The starting design is an 86-residue minibinder, set against a bacterial zona occludens toxin N-terminal domain-containing protein. All structures and binding outcomes here are computational predictions, and none comes from an assay.

Target: MPGLIVGAYGYQRSGKTLIAFLLAEKYYKLGIPVYTNMLVDGYIHIEKLDDIPVNNTPKVLLLDEVQYFLDSRTWNDNQESSIFFNSIGKMNVLLLLTTIHPEMVEKRLRQQHNYVILVKSDPNFIYYRIKDNVRGTYKDFTLKKGPELFCRVRYDTNQVPSYVRCNRKKFNEKVSQCNIQRKHKRLSERSVL

Starting binder: MDEREDRDERERKRRRKERVERLMLNFDGDDDFDWGVGGDDDDDDDREFFRAIIIFFRRIAREFLGRWIKKIDEFEEEEDDDDRDR

Computed backbone of the complex, before any changes:
Amino acid sequence: MPGLIVGAYGYQRSGKTLIAFLLAEKYYKLGIPVYTNMLVDGYIHIEKLDDIPVNNTPKVLLLDEVQYFLDSRTWNDNQESSIFFNSIGKMNVLLLLTTIHPEMVEKRLRQQHNYVILVKSDPNFIYYRIKDNVRGTYKDFTLKKGPELFCRVRYDTNQVPSYVRCNRKKFNEKVSQCNIQRKHKRLSERSVL
Amino acid sequence: MDEREDRDERERKRRRKERVERLMLNFDGDDDFDWGVGGDDDDDDDREFFRAIIIFFRRIAREFLGRWIKKIDEFEEEEDDDDRDR
Repeated sequence: MPGLIVGAYGYQRSGKTLIAFLLAEKYYKLGIPVYTNMLVDGYIHIEKLDDIPVNNTPKVLLLDEVQYFLDSRTWNDNQESSIFFNSIGKMNVLLLLTTIHPEMVEKRLRQQHNYVILVKSDPNFIYYRIKDNVRGTYKDFTLKKGPELFCRVRYDTNQVPSYVRCNRKKFNEKVSQCNIQRKHKRLSERSVL
Repeated sequence: MDEREDRDERERKRRRKERVERLMLNFDGDDDFDWGVGGDDDDDDDREFFRAIIIFFRRIAREFLGRWIKKIDEFEEEEDDDDRDR
């Protein structure tokens, strides 16, 4: 089974980033590193997917507004990123992403979502529908918009998140280097025997 | 199927479940909300939302962390075998 992917879908200022942040924050408080293209105190800011460690340590990847760099209309330009996303399960990554429109996200990534959160809002409420694509069920939630709702988040609701790239050659080199180190360790252990 | 192999598998699953449950206690599954958003527990709508959403977040956490704990269990078994074999 590939890694866990949770997508929050909704229009601008709908509250999609809020629900993704709330989930990421739970893991952060457990001491699990959160990598993100957002500026959030305590999270690790990235602009390159190949900067994320290749190992089995649990990690969260929070990608805001992925339509800007995973747009299906520019898929050929995004082929380098596809190798990373095919590997997220092997890297023990929980992927939390947000987008305005799911159809703007590349089809293969959309098909791998374990959970989808549909987000709508009006002046007084944020409406969430969380779909469990593994079980084929859903549940609805409503959050009242209070005057202090966004005062406690550790991100700027008006920020433009960073564009994220993946250098396929560097990512493959990182995986190769990790495998070479494992082979050298095993060979050293055998020669002692 | 080998009876010892079945017993060992059941024991591994039990240990993994116990570790996951310990992590879920730290995940703050109580009604006392500490998510960094809101925090007022007088509003019935806000309280209902956070009570319900954390159940969903716990489901995701169990699935994700359970996979990680399984990998740790497999690594520990390999270390134990190495220590015992000499």

The binder's second helix makes most of the contact. Its Phe49, Ile53 and Phe56 lie along target strands bearing Phe141, Ile130 and Tyr115, its Phe57 meets a target helix at Ile19, Leu22 and Leu23, and its Phe64 sits among target Leu4, Tyr27, Pro58 and Leu94. From the first helix, binder Phe27 rests against target Lys26 and Tyr27. Each design is compared with the parent sequence, the best one up to that point.

## Design 1

The edits p.Phe57Tyr, p.Arg59Gln and p.Trp68Val are disfavored by the calculation, and the binder cannot be placed reliably. In the parent sequence, Phe57 faces aliphatic target side chains, Arg59 forms a salt bridge with target Asp132, and Trp68 covers target Pro58. Burying a hydroxyl or giving up the charge pair could each be costly.

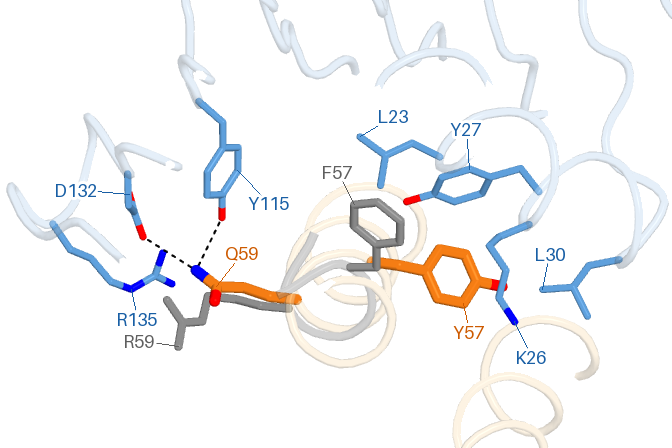
The edits p.Phe57Tyr and p.Arg59Gln near target Leu23, Tyr27, Tyr115 and Asp132, with old side chains gray, new ones orange and target residues blue. Dashes in these pictures mark polar contacts in a single prediction; the discussion ignores those that don't recur across predictions.

## Design 2

A predicted loss follows from p.Phe27Arg, p.Phe49Lys and p.Leu65Gln, with no dependable model of the complex. Binder Phe27 had lain against target Lys26 and Tyr27, and Phe49 against target Tyr128, Phe141 and Leu143, while Leu65 only grazed target Leu30 and Ile32. Charged or polar replacements probably suit these largely nonpolar surfaces poorly.

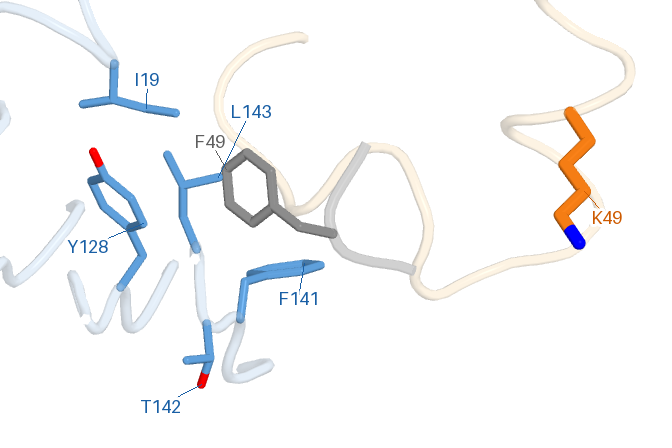
The edit p.Phe49Lys, overlaid on the earlier pose, with target Tyr128, Phe141 and Leu143.

## Design 3

With p.Arg12Glu, p.Gly38Asp and p.Gly39Phe, the design is superior by the score and becomes the parent sequence. Binder Gly38 only brushed target Arg152, whereas Asp38 makes a salt bridge with it, despite the like charge of target Glu148 nearby. Neither 12 nor 39 holds a lasting contact, before or after. The bridge is a plausible contributor, but the binder also moves, bringing its Phe33 onto target Lys29 and its Ile60 onto target Leu94.

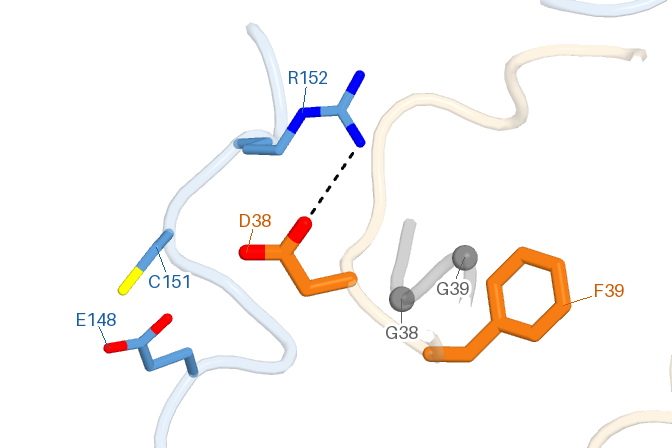
The edits p.Gly38Asp and p.Gly39Phe beside target Glu148 and Arg152.

## Design 4

Combining p.Phe64Leu, p.Lys71Ala and p.Glu78Met gives a large predicted loss. No trustworthy placement emerges. Binder Phe64 had filled a broad site including target Leu4, Tyr27, Pro58, Val60 and Leu94, which leucine may be too small to span. Binder Lys71 had also touched target Met1, while Glu78 had no regular partner.

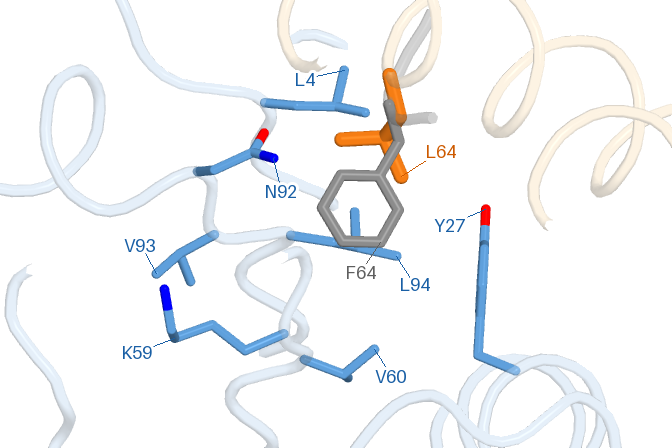
The edit p.Phe64Leu among target Leu4, Tyr27, Val60 and Leu94.

## Design 5

The calculation strongly disfavors p.Phe27Met, p.Ile53His and p.Leu65Ile, leaving the binding mode uncertain. In the parent sequence, Phe27 lies across target Lys26, Tyr27 and Leu30, Ile53 skims target Ile19, and Leu65 meets target Pro58. Methionine lacks the flat ring, histidine brings polarity to a greasy spot, and isoleucine branches closer to the backbone. Any of these might matter.

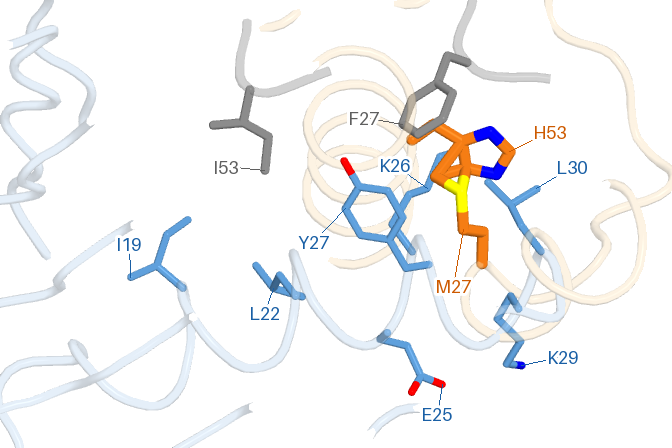
The edits p.Phe27Met and p.Ile53His, superposed on the earlier pose, near target Ile19, Lys26, Tyr27 and Leu30.

## Design 6

The design carrying p.Leu65Gln, p.Glu79Asp and p.Asp81Tyr is far inferior by the score and has no reliable docked position. Of the three binder residues replaced, only Leu65 had a persistent contact, with target Pro58. That makes the polar amide at 65 the likeliest cause, although indirect effects of the other edits remain possible.

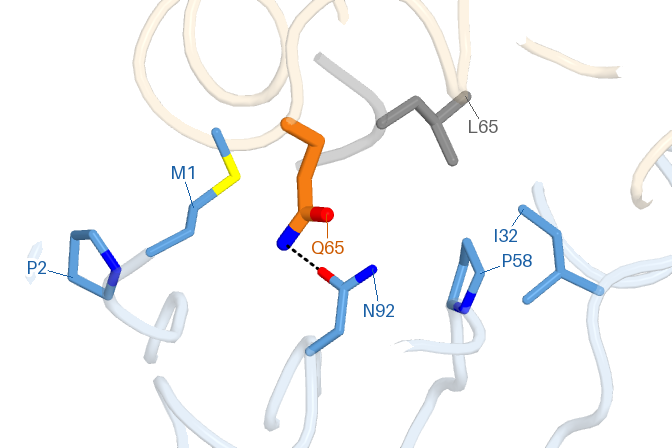
The edit p.Leu65Gln near target Ile32, Pro58 and Asn92.

## Design 7

Together, p.Arg19Gln, p.Glu79Gln and p.Asp83Ala bring a predicted loss. Binder Gln19 grazes target Leu30 and Gly31 just as the arginine did, and 79 and 83 stay unengaged. Elsewhere, binder Arg59 gains contact with target Tyr115, while Phe64 loses target Tyr27 and Trp68 loses target Asn56. The edited residues' own contacts do not explain the result.

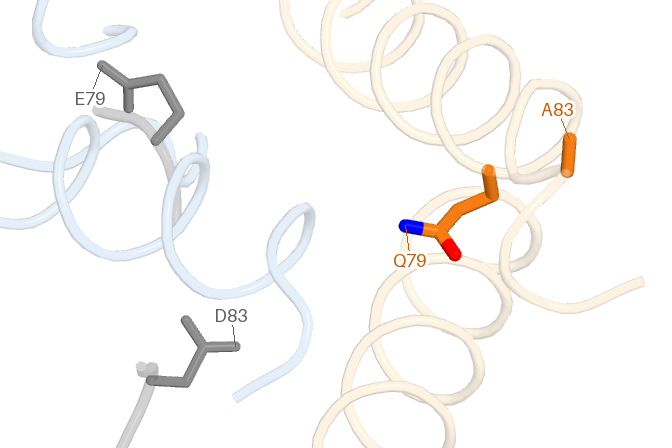
The edits p.Glu79Gln and p.Asp83Ala, with the old binder laid onto the new pose and no target residue close enough to draw.

## Design 8

The set p.Phe27Gln, p.Trp35Ile and p.Arg86Leu is disfavored by the calculation. Binder Phe27 and Trp35 had covered the target helix from Leu22 to Leu30, and neither replacement keeps a stable hold. The binder repositions, and its Asp38 loses the bridge to target Arg152. New contacts, including binder Leu86 with target Leu193, apparently do not compensate.

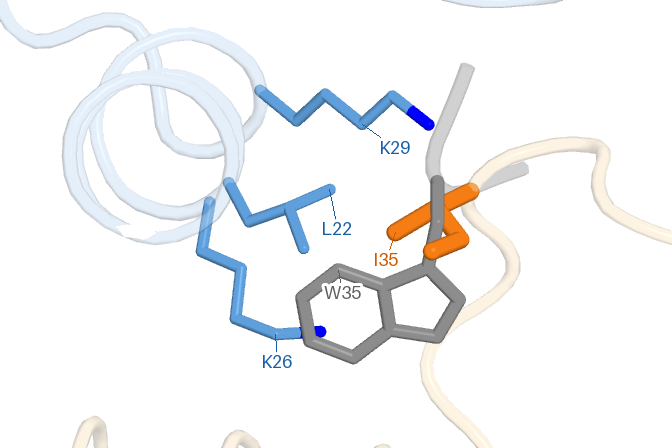
The edit p.Trp35Ile beside target Leu22, Lys26 and Lys29.

## Design 9

Next come p.Phe49Ser, p.Phe57Leu and p.Arg86Tyr, which are inferior by the score. Binder Ser49 only brushes target Thr142, abandoning the Tyr128, Phe141 and Leu143 patch that the ring covered. Binder Leu57 keeps target Leu22 and trades Leu23 for Ile19, and position 86 remains free. The binder settles differently, with its Phe56 off target Tyr115. Lost nonpolar coverage at 49 is a reasonable suspect.

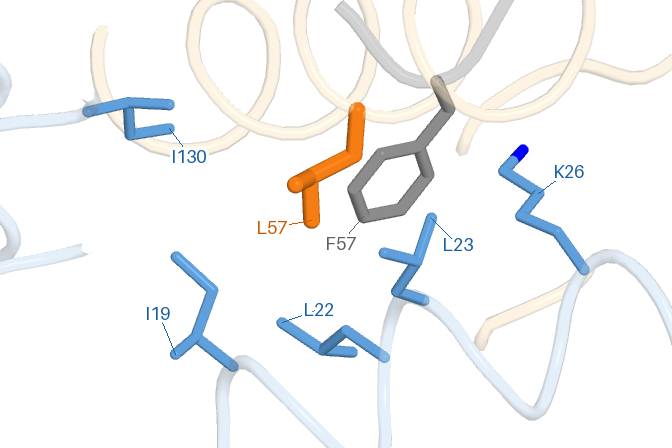
The edit p.Phe57Leu with target Ile19, Leu22 and Leu23.

## Design 10

The edits p.Arg19Lys, p.Phe27Ala and p.Asp46Glu amount to a predicted loss, without a credible bound model. Binder Arg19 was marginal to the interface, but alanine can hardly replace Phe27 across target Lys26, Tyr27 and Leu30. Binder Asp46 had hydrogen-bonded to the backbone of target Lys144, a geometry the longer glutamate may not reproduce.

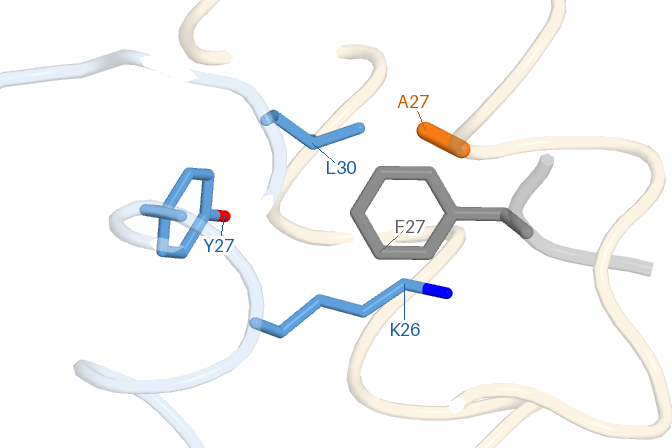
The edit p.Phe27Ala facing target Lys26, Tyr27 and Leu30.

## Design 11

The calculation favors p.Glu9Phe, p.Phe49Leu and p.Ala61Asn, and all three pass into the parent sequence. Binder position 9, previously unengaged, now touches target Glu189. Binder Leu49 lets go of target Tyr128 but retains Phe141 and Leu143, suggesting that a nonpolar side chain suffices without a ring. Binder Asn61 hydrogen-bonds to target Tyr27, as Ala61 did through backbone. The binder also adjusts, so that its Phe27 and Ile60 reach target Leu23, and no single edit can be credited.

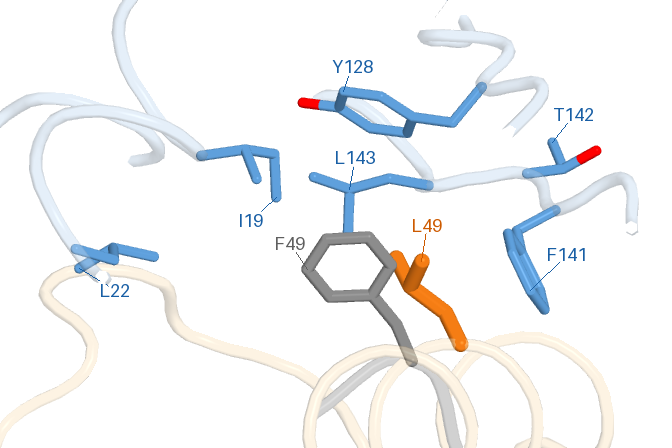
The edit p.Phe49Leu with target Tyr128, Phe141 and Leu143.

## Design 12

A large predicted loss comes with p.Phe27Leu, p.Gly36Lys and p.Phe56Leu. Where the binder sits becomes unclear. Its Phe27 had spanned target Leu23, Lys26, Tyr27 and Leu30, and its Phe56 target Tyr115, Ile117 and Ile130, so leucines may underfill both sites. Binder Gly36 lay just beside target Leu149 and Arg152, where lysine adds bulk and a potentially repulsive charge.

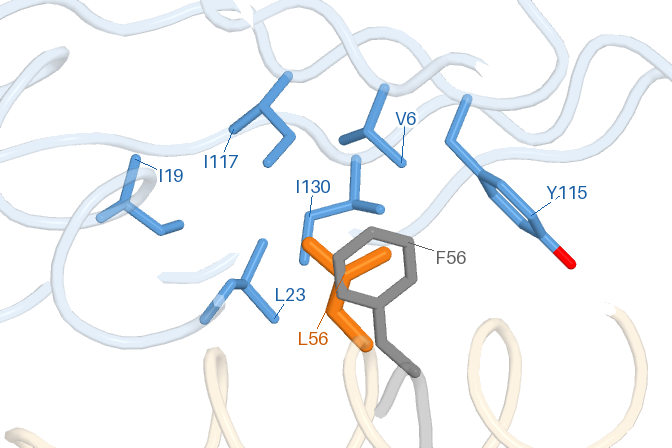
The edit p.Phe56Leu near target Tyr115, Ile117 and Ile130.

## Design 13

The combination of p.Ala52Ser, p.Ile60Val and p.Trp68Val is a predicted gain and is carried forward. Binder Ser52 stays against target Phe141. Binder Val60 keeps target Leu94 and Tyr115 while exchanging Leu23 for Val6, and Val68 keeps target Pro58 and adds Asn92. Smaller side chains may let the helix seat better, and the binder does move, its Trp35 reaching target Arg152 as its Phe9 leaves target Glu189. Valine at 68 also appeared in design 1, so that loss more likely came from the other edits.

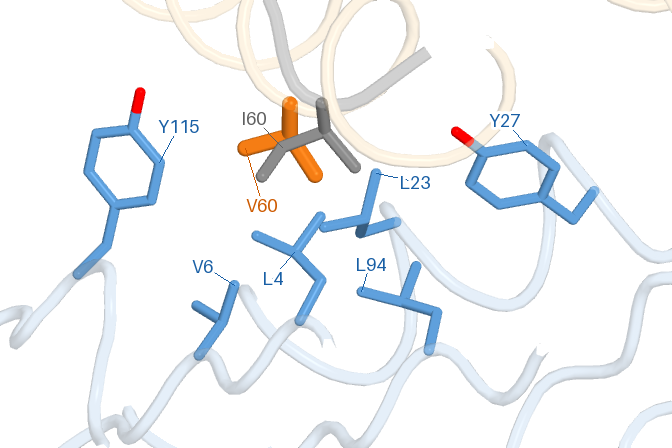
The edit p.Ile60Val among target Val6, Leu23, Leu94 and Tyr115.

## Design 14

Introducing p.Asp8Glu, p.Arg16Leu and p.Asp46Asn yields a design superior by the score, now the parent sequence. Binder Leu16 rests against target Asn56 and Thr57, where arginine only grazed Asn56. Binder Asn46 swaps a salt bridge with target Lys144 for a hydrogen bond to its backbone, and position 8 stays unengaged. As the binder resettles, its Val20 meets target Pro58 and its Gly36 forms a backbone-to-backbone hydrogen bond with target Val153. The benefit may be spread across these changes.

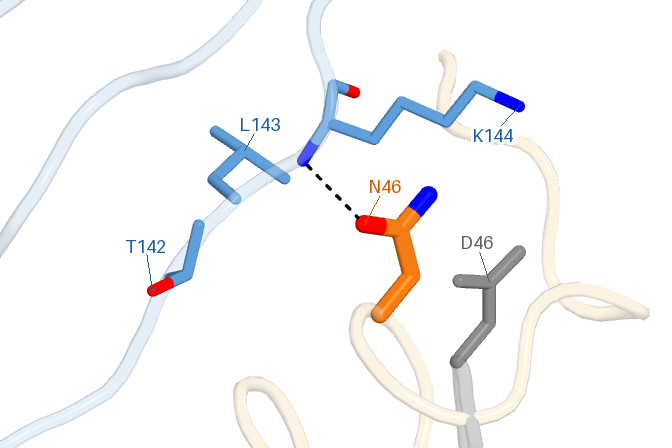
The edit p.Asp46Asn beside target Thr142, Leu143 and Lys144.

## Design 15

The edits p.Lys13Leu, p.Gly36Val and p.Phe57Tyr are heavily disfavored by the calculation, and no convincing complex results. Binder Lys13 had no regular partner. A branched side chain at 36 could disturb the backbone pairing with target Val153, while tyrosine at 57 again brings a hydroxyl to a site lined by target Ile19, Leu22 and Leu23.

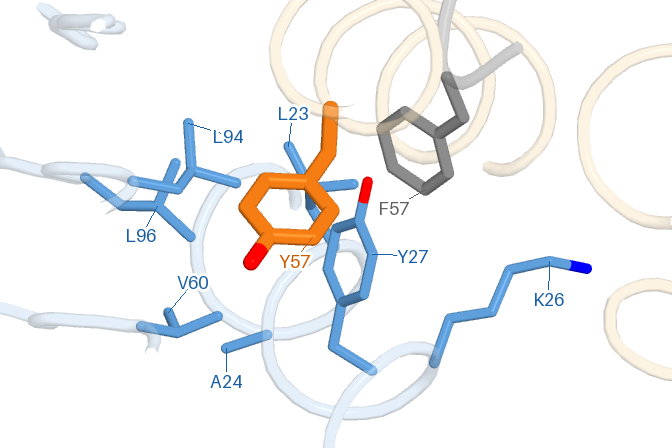
The edit p.Phe57Tyr, overlaid on the earlier pose, near target Leu23, Tyr27 and Leu94.

## Design 16

With p.Asp40Gly, p.Arg59Gln and p.Asn61Gly, the design is far inferior by the score. Binder Gln59 hydrogen-bonds to target Tyr115 and Asp132, but the salt bridge is gone. Binder Gly61 keeps only a backbone hydrogen bond to target Tyr27, and glycine tends to destabilize a helix. Binder position 40, previously free, just brushes target Glu148, and Asp43 loses its bridge to target Lys144. Weaker charge pairing and a looser helix could both contribute.

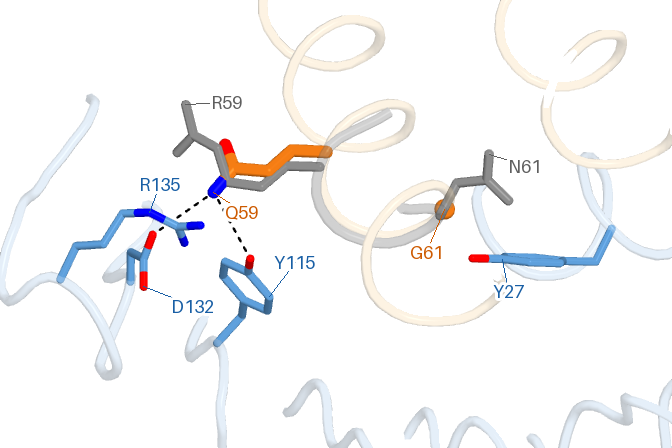
The edits p.Arg59Gln and p.Asn61Gly with target Tyr27, Tyr115, Asp132 and Arg135.

## The resulting binder

The best overall is design 14, which accumulates the edits of designs 3, 11, 13 and 14. It is far superior to the start by the score, and its interface is modelled with confidence.

Final binder: MDEREDREFREEKRRLKERVERLMLNFDGDDDFDWGVDFDDDDDDNRELFRSIIIFFRRVNREFLGRVIKKIDEFEEEEDDDDRDR

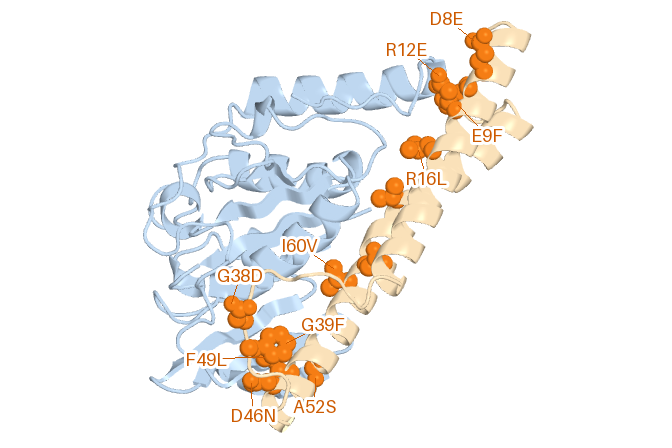
The whole final complex, with the target pale blue, the binder pale orange and side chains that differ from the start as orange spheres.

Since edits always came in groups, preferences at single positions are inferences. The predictions favor an aromatic core: binder Phe27 and Phe57 against the target helix running through Ile19 to Leu30, Phe56 on target Tyr115, Ile117 and Ile130, and Phe64 among target Tyr27, Pro58 and Leu94. Every design that replaced one of these rings fares worse. Around them, moderate nonpolar side chains appear sufficient, with binder Leu49 on target Phe141 and Leu143, Val60 on target Leu94, and Leu65 and Val68 on target Pro58.

At the rim, the predictions favor matched polar partners: binder Arg59 for target Asp132, Asp38 for target Arg152, Asn46 for the backbone of target Lys144, and Asn61 for target Tyr27. Binder Trp35 on target Leu22 and Gly36 beside target Val153 are best retained. The changes to avoid are smaller residues or tyrosine in place of the core phenylalanines, polar residues at binder 49, 53 or 65, bulk at 36, and loss of the positive charge at 59.